A binder at this site on the DUF1330 domain-containing protein from Alphaproteobacteria had to cover a largely helical surface where aromatic and aliphatic side chains lay among lysines and arginines. The chemical problem was to bury the nonpolar groups while leaving the positive charges paired or in water. All structures and binding effects described here came from calculation rather than experiment.

Target sequence: MFQMLTCFNLKRGVGLEEFGAALESFISHLRETGLALGGSGVKRRCVETHLDTDRERGHEFFFVMDFRDKAQSDAAFDYLKARTPEGFRRHRAVFSRVRDQVFICWQDA

Starting nanobody: QVQLVESGGGLVQAGGSLRLSCAASGSDTWPHPRGWYRQAPGKQRELVAAINMIDEIDYADSVKGRFTLSRDNAKNTVYLQMNSLKPEDTAVYYCNVRLRRDYWGQGTQVTVSS

Backbone model:
């Protein structure tokens, strides 16, 4: 499995439910087109734990995308880069609502 | 590794126009942000315009309405159309891509005479 973490903040005035709906539409589209297995939905950083030791990142939210392998993730990026109307519309709906995004990807070692 | 090559700078009279180009080679730069910065003598390098993966563009207030940033993904190139140029726009213009660290072109001089 290949997974991608998106760390982000919401833009001023964006509601969490509004963003969650946009994210679910995007994840569902990628799943239905065979370009992703799914995703985690929106997660909020929990700073009230000693296990969170990062002092440098200011991200409040994140979500995880799940891909079968790196090849599926590459196909998803190529699809989004091509600006197909249905893909671009949903991609923009998610990322027009966020700021400070950082992407981290991993797979089995 | 990414190499950035700027072109299109030069000398122009106030009120004139220039179009800067920045071609990237070595690897595909999408989905990473691309942009232009400028540095006048004795000043810090400042953002002019940057474009993200969904074509949202952040312009410096001093250039809004006069400059237009665009991108051609097939050519791995970004363009800065500069209209209604003012002497205050005189600077070395650097293109940038923000990967794990910033990569910069060598810069192109823009000089606007009154």
């Amino acid at each position: 499995m290949f997974q991608m973490l998106t760390c982000f903040n919401l833009k001023r005035g964006v509601g969490l439910e509004e963003f969650g709906a946009a994210l679910e539409s995007f994840i569902s589209h990628l799943r239905e087109t065979g370009l992703a297995l799914g995703g985690s939905g929106v997660k909020r950083r929990c700073v009230e734990t000693h296990l969170d030791t990062d002092r440098e990142r200011g991200h409040e939210f994140f979500f995880v995308m799940d891909f079968r392998d790196k090849a599926q993730s590459d196909a998803a990026f190529d699809y989004l880069k091509a600006r197909t109307p249905e893909g671009f519309r949903r991609h923009r709906a998610v990322f027009s609502r966020v700021r400070d995004q950082v992407f981290i990807c991993w797979q089995d070692a | 590794q990414v190499q950035l090559v700027e072109s299109g700078g030069g000398l122009v009279q106030a009120g004139g126009s220039l179009r800067l180009s920045c071609a990237a080679s070595g690897s595909d730069t999408w989905p990473h942000p691309r942009g232009w910065y400028r540095q006048a003598p004795g000043k810090q390098r400042e953002l002019v315009a940057a474009i993200n993966m969904i074509d949202e563009i952040d312009y410096a207030d001093s250039v809004k309405g006069r400059f237009t940033l665009s991108r051609d993904n097939a050519k791995n190139t970004v363009y800065l159309q500069m209209n209604s140029l003012k002497p205050e726009d005189t600077a070395v213009y650097y293109c940038n891509v923000r990967l794990r660290r910033d990569y910069w072109g060598q810069g192109t001089q823009v000089t606007v005479s009154s």

Residues are numbered sequentially along each chain, without an antibody numbering scheme. The nanobody met the target mainly through CDR1 and CDR2. Each round made substitutions in the reference, the best design up to that point, beginning with the starting sequence.

The first round made W30V in CDR1, where the tryptophan had rested against the target's F77, L80, K81 and H91. Predicted affinity decreased sharply. The variant could not be placed reliably on the target, probably because a short, branched valine could not span the surface that the indole had covered.

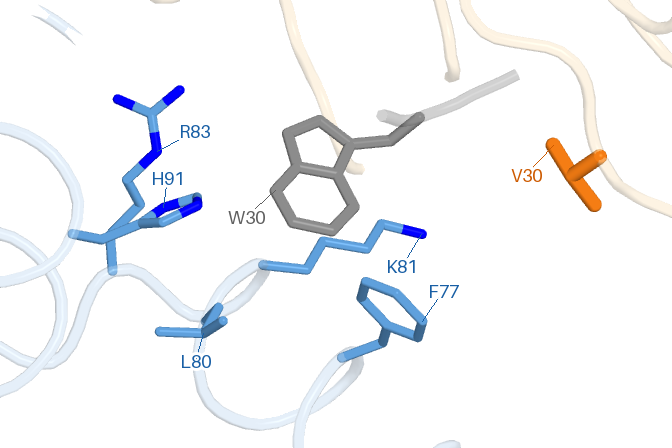
W30V superposed on the reference pose near target F77, L80, K81 and H91, with the old side chain gray, the new one orange and target residues blue. Each close-up shows one of several predicted models, with close polar atoms joined by dashes; a bond that most other predictions lack is treated as absent in the text.

Next came D28N/I54F/E56Y. The binder's D28 and E56 had formed salt bridges with target K81 and K11, respectively, while I54 lay against H91, R92, F95 and S96. The result was a large decrease in predicted affinity, with no dependable binding geometry. Lost charge pairing and crowding by the new rings were both plausible causes.

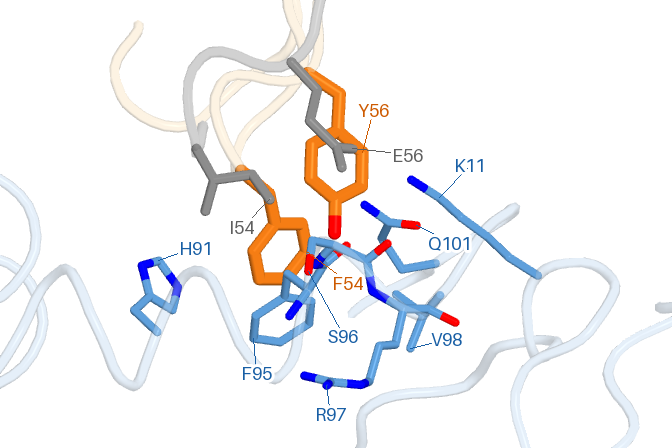
I54F and E56Y overlaid on the reference pose beside target K11, H91, F95 and S96.

D55G removed a CDR2 aspartate that had paired with the target's R83. Predicted affinity decreased. Glycine kept only a glancing contact with the arginine, suggesting that the salt bridge had been useful, although a more flexible loop could also have carried a cost.

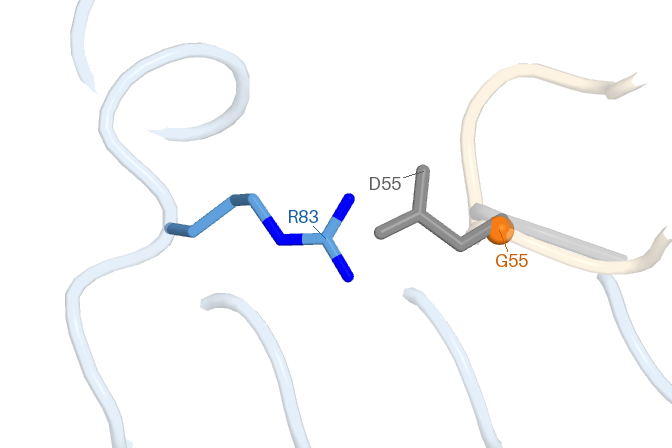
D55G and the target's R83.

M53F/I54M/E56Y changed the methionine lying against target H91, F95 and F103, the neighboring isoleucine, and the glutamate paired with target K11. Predicted affinity fell steeply, and no convincing complex emerged. E56Y was shared with the earlier triple substitution, which cast suspicion on it without isolating its effect.

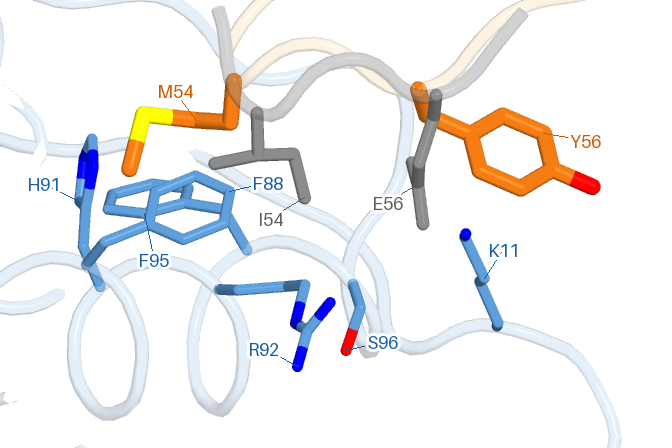
I54M and E56Y on the reference pose, with target K11, H91, R92 and F95.

W30F/I54V/D55E made conservative changes to the tryptophan beside target F77 and L80, the isoleucine beside F95, and the aspartate paired with R83. Predicted affinity increased, and this became the reference. F30 kept the target's F77, L80 and K81 but not H91, and binder P31 now touched F77. V54 gave up target S96, while both V54 and E55 hydrogen-bonded to R92 through backbone atoms. E55 retained the salt bridge and also lay against target R83 and F88. A smaller residue beside a longer acid may have seated CDR2 better, but the credit belonged to the set.

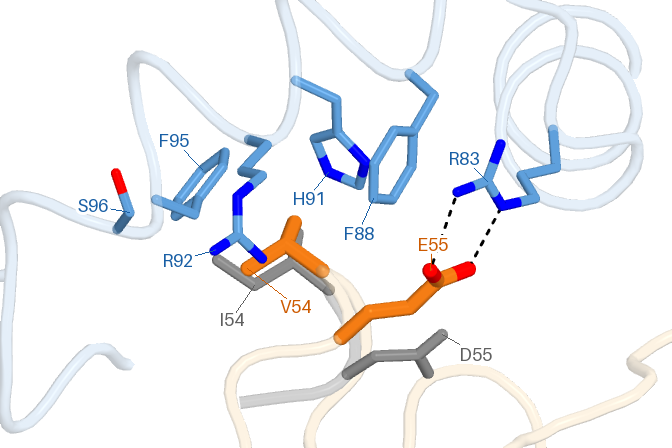
I54V and D55E among target R83, F88, H91, R92 and F95.

In F30M/P31Q/E56L, the substitutions fell on the two CDR1 residues touching target F77 and on the acid facing K11. A large decrease in predicted affinity followed, and the binding mode became uncertain. Giving up an aromatic ring, putting an amide beside a nonpolar surface or removing the salt bridge could each have contributed.

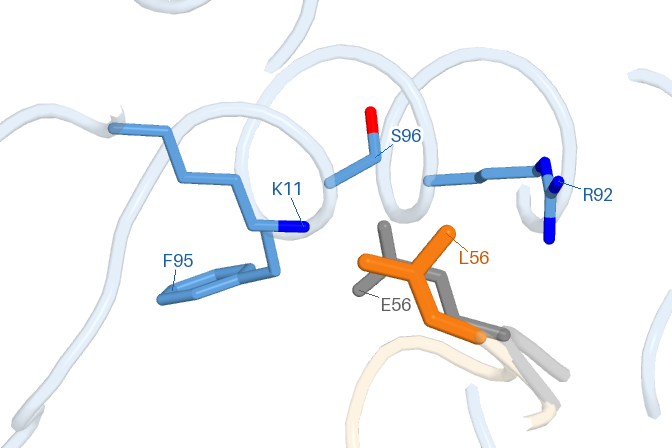
E56L superposed on the reference pose near target K11, R92, F95 and S96.

P31L altered only the proline that had touched target F77. It increased predicted affinity and was carried forward. Leucine reached the target's F103 as well as F77, binder F30 picked up H91, and binder D28 shifted its nonpolar contact from K81 to F77 while keeping its salt bridge. The longer hydrocarbon side chain probably filled space between the target's phenylalanines.

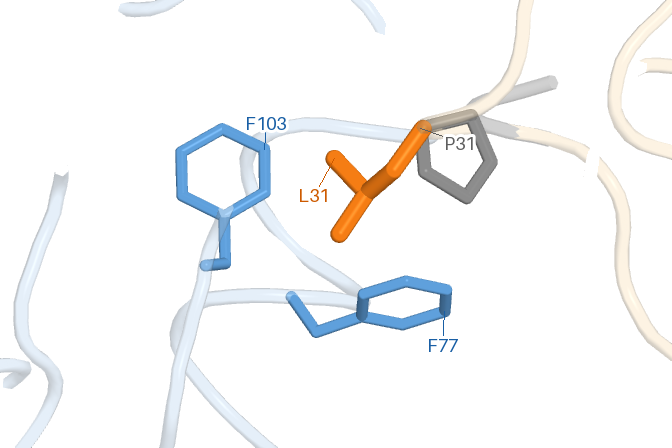
P31L with target F77 and F103.

L99M changed a CDR3 residue that had no persistent contact with the target. Predicted affinity rose, so the methionine joined the reference. It made no persistent contact either, and the interface offered no explanation for the gain.

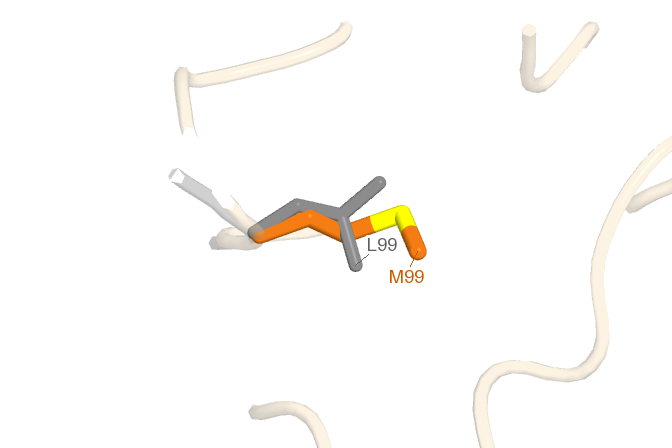
L99M, with no target residue near enough to show.

F30W/M53F/V54M put bulkier side chains at three positions around the target's H91, where F30 also touched F77, L80 and K81, and M53 and V54 shared F95. Predicted affinity decreased greatly. W30 kept the same partners and F53 added target Q101, but M54 lost H91 and the backbone hydrogen bond to R92. Binder E55 also lost its close fit against R83 and F88, and E56 its contact with S96. The combined bulk may have displaced CDR2.

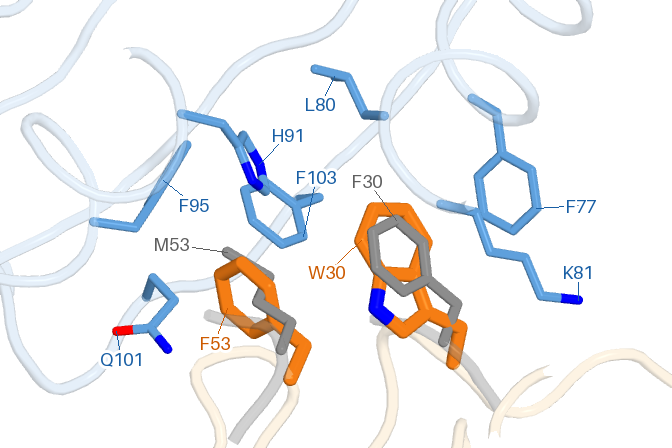
F30W and M53F with target F77, L80, H91, F95, Q101 and F103.

R34M replaced a CDR1 arginine that had not steadily engaged the target. Predicted affinity was essentially unchanged, and the arginine stayed. Methionine likewise found no partner. A hydrogen bond from the binder's framework N73 to the backbone of target K81 disappeared without evident cost.

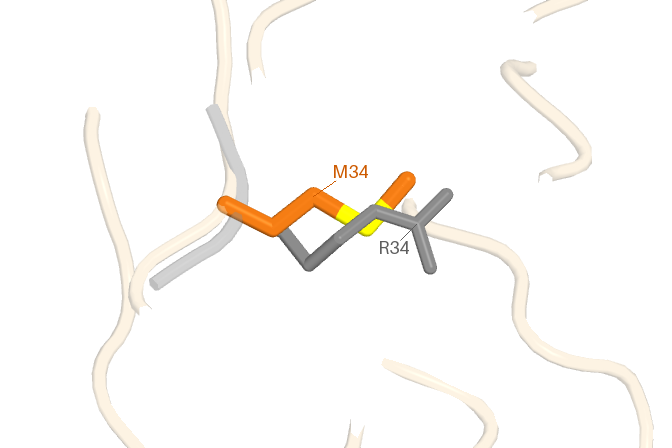
R34M, with no target residue in drawing range.

L31Y/M53F/V54I changed the leucine touching target F77 and F103, along with the CDR2 pair against H91 and F95. Predicted affinity held about level, and the reference stood. Y31 added a hydrogen bond to target H91, but F53 did not reach F103, and I54 traded H91 for S96 while keeping its backbone bond to R92. Binder E55 and E56 lost some contact with R83 and S96, respectively. Gains and losses may have canceled.

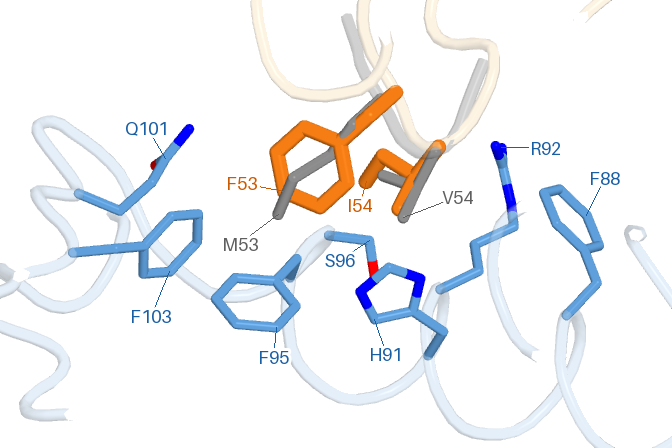
V54I and M53F near target H91, R92, F95, S96 and F103.

D28Y/E55Q/E56L neutralized the acids paired with target K81, R83 and K11, respectively. Predicted affinity dropped a long way, and the nanobody had no well-defined position on the target. This fitted a need for negative charge opposite the basic residues, though it did not show which pair mattered most.

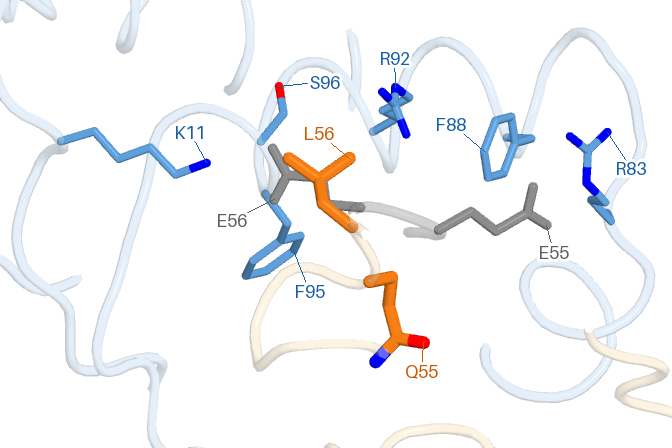
E55Q and E56L overlaid on the reference pose with target K11, R83, F88 and R92.

F30K put a lysine in place of the ring lying against target F77, L80, K81 and H91. The decrease in predicted affinity was large. Of those partners, K30 kept only K81, hydrogen-bonding to its backbone. Binder L31 gained L80 and K81, and M53 formed a backbone hydrogen bond with R83, but D28 lost F77 and N73 lost K81. The new polar bonds apparently could not repay the loss of aromatic packing.

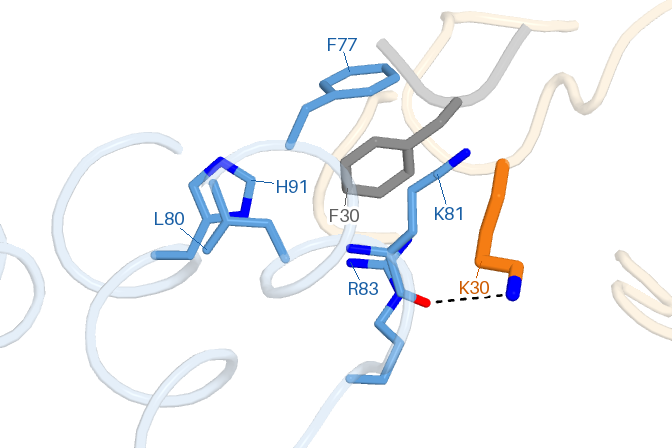
F30K beside target F77, L80, K81, R83 and H91.

T29V exchanged a hydroxyl for a methyl on a CDR1 residue with no lasting target contact. Predicted affinity hardly moved, and threonine was retained. Valine also stayed clear of the target, so its added hydrophobicity presumably had nothing to act on.

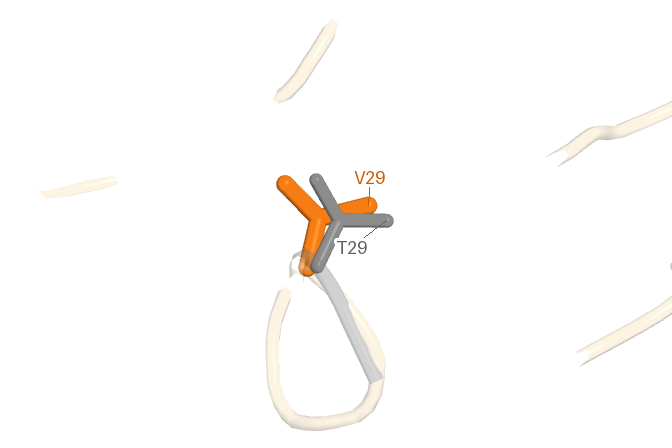
T29V, with no target residue close enough to draw.

F30W alone restored the original tryptophan where phenylalanine had been touching target F77, L80, K81 and H91. Predicted affinity decreased. The partners were identical, so the contacts did not account for the difference. Together with the valine and lysine results, it suggested that the position suited an aromatic ring, and that the smaller ring fitted this version of the loop better.

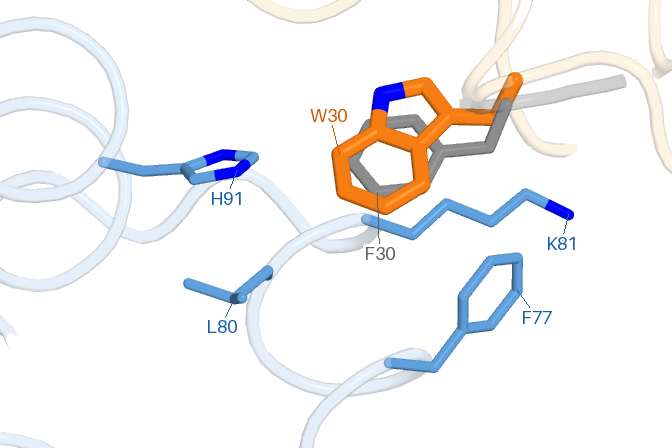
F30W against target F77, L80, K81 and H91.

D28Q replaced the aspartate that touched target F77 and formed a salt bridge with K81. This brought a large decrease in predicted affinity. Glutamine held neither contact, suggesting that a longer, neutral amide could not stand in for the short carboxylate. Unlike the earlier combinations, this round isolated the importance of D28.

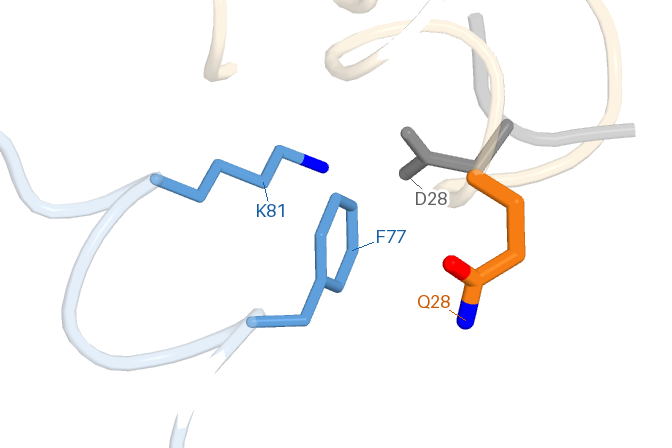
D28Q with target F77 and K81.

P33R/M53F/R98E combined a change to the methionine against target H91, F95 and F103 with changes at CDR1 and CDR3 positions that lacked steady contacts. Predicted affinity increased, and the variant became the reference. F53 kept the methionine's partners and added target Q101, while R33 and E98 stayed out of the interface. The ring may have suited this aromatic patch, but M53F had also appeared in unchanged and poorer variants, and indirect effects of the other two substitutions could not be excluded.

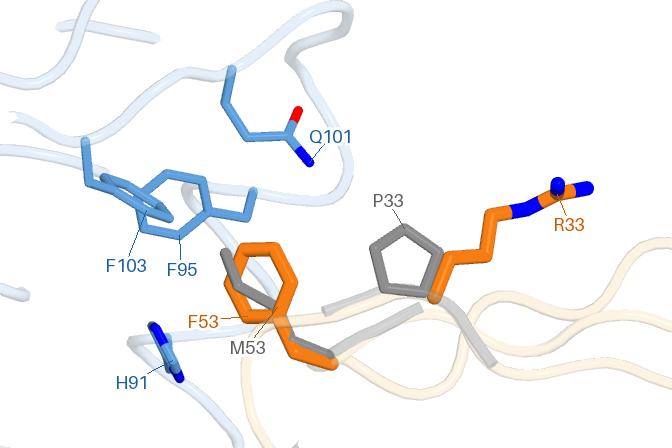
M53F and P33R, with target H91, F95, Q101 and F103.

E55R reversed the charge of the glutamate that paired with target R83, touched F88 and made a backbone hydrogen bond with R92. Predicted affinity decreased sharply. R55 kept only R83, now bringing like charges together, and binder N73 lost its hydrogen bond to the K81 backbone. Repulsion on top of the lost salt bridge probably explained why the penalty was heavier than in the glycine round.

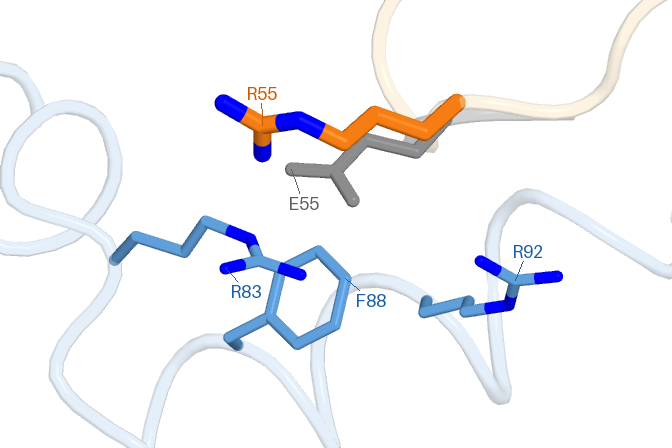
E55R near target R83, F88 and R92.

The best design overall was the reference established by P33R/M53F/R98E. It differed from the start by W30F/P31L/P33R/M53F/I54V/D55E/R98E/L99M, and had a confidently modelled interface and much higher predicted affinity.

Final nanobody: QVQLVESGGGLVQAGGSLRLSCAASGSDTFLHRRGWYRQAPGKQRELVAAINFVEEIDYADSVKGRFTLSRDNAKNTVYLQMNSLKPEDTAVYYCNVEMRRDYWGQGTQVTVSS

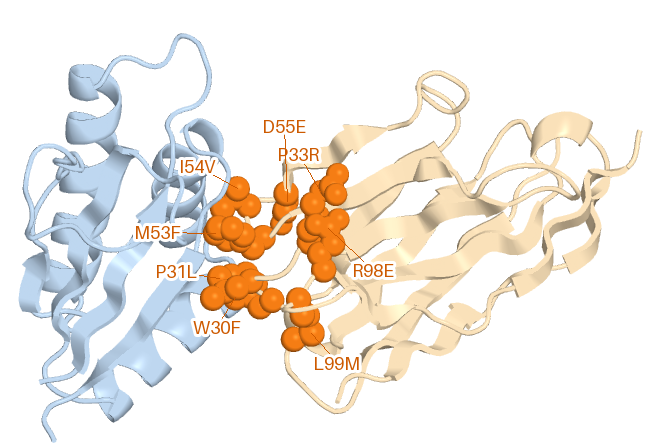
The final complex, with the target pale blue, the binder pale orange and side chains that differ from the start as orange spheres.

The predictions favored a closely fitted nonpolar center flanked by acids. In CDR1, that meant phenylalanine at binder position 30 against the target's F77, L80, K81 and H91, and leucine at 31 reaching F77 and F103. In CDR2, the favored design had phenylalanine at 53 against target H91, F95, Q101 and F103, and a compact valine at 54 with a backbone hydrogen bond to R92, though neither substitution was tested alone. Around these, binder D28 paired with target K81, E55 with R83 and E56 with K11, while framework N73 also contacted K81. Single substitutions supported the acids at 28 and 55, whereas the case for E56 rested on combinations, all of which fared much worse without it.

The changes to avoid, on these predictions, were neutralizing the acids, placing a positive charge opposite target R83, putting a small or charged residue at binder position 30, and enlarging positions 30, 53 and 54 together. Positions outside the interface were mostly a poor guide to the target's preferences, although L99M showed that they could still raise predicted affinity.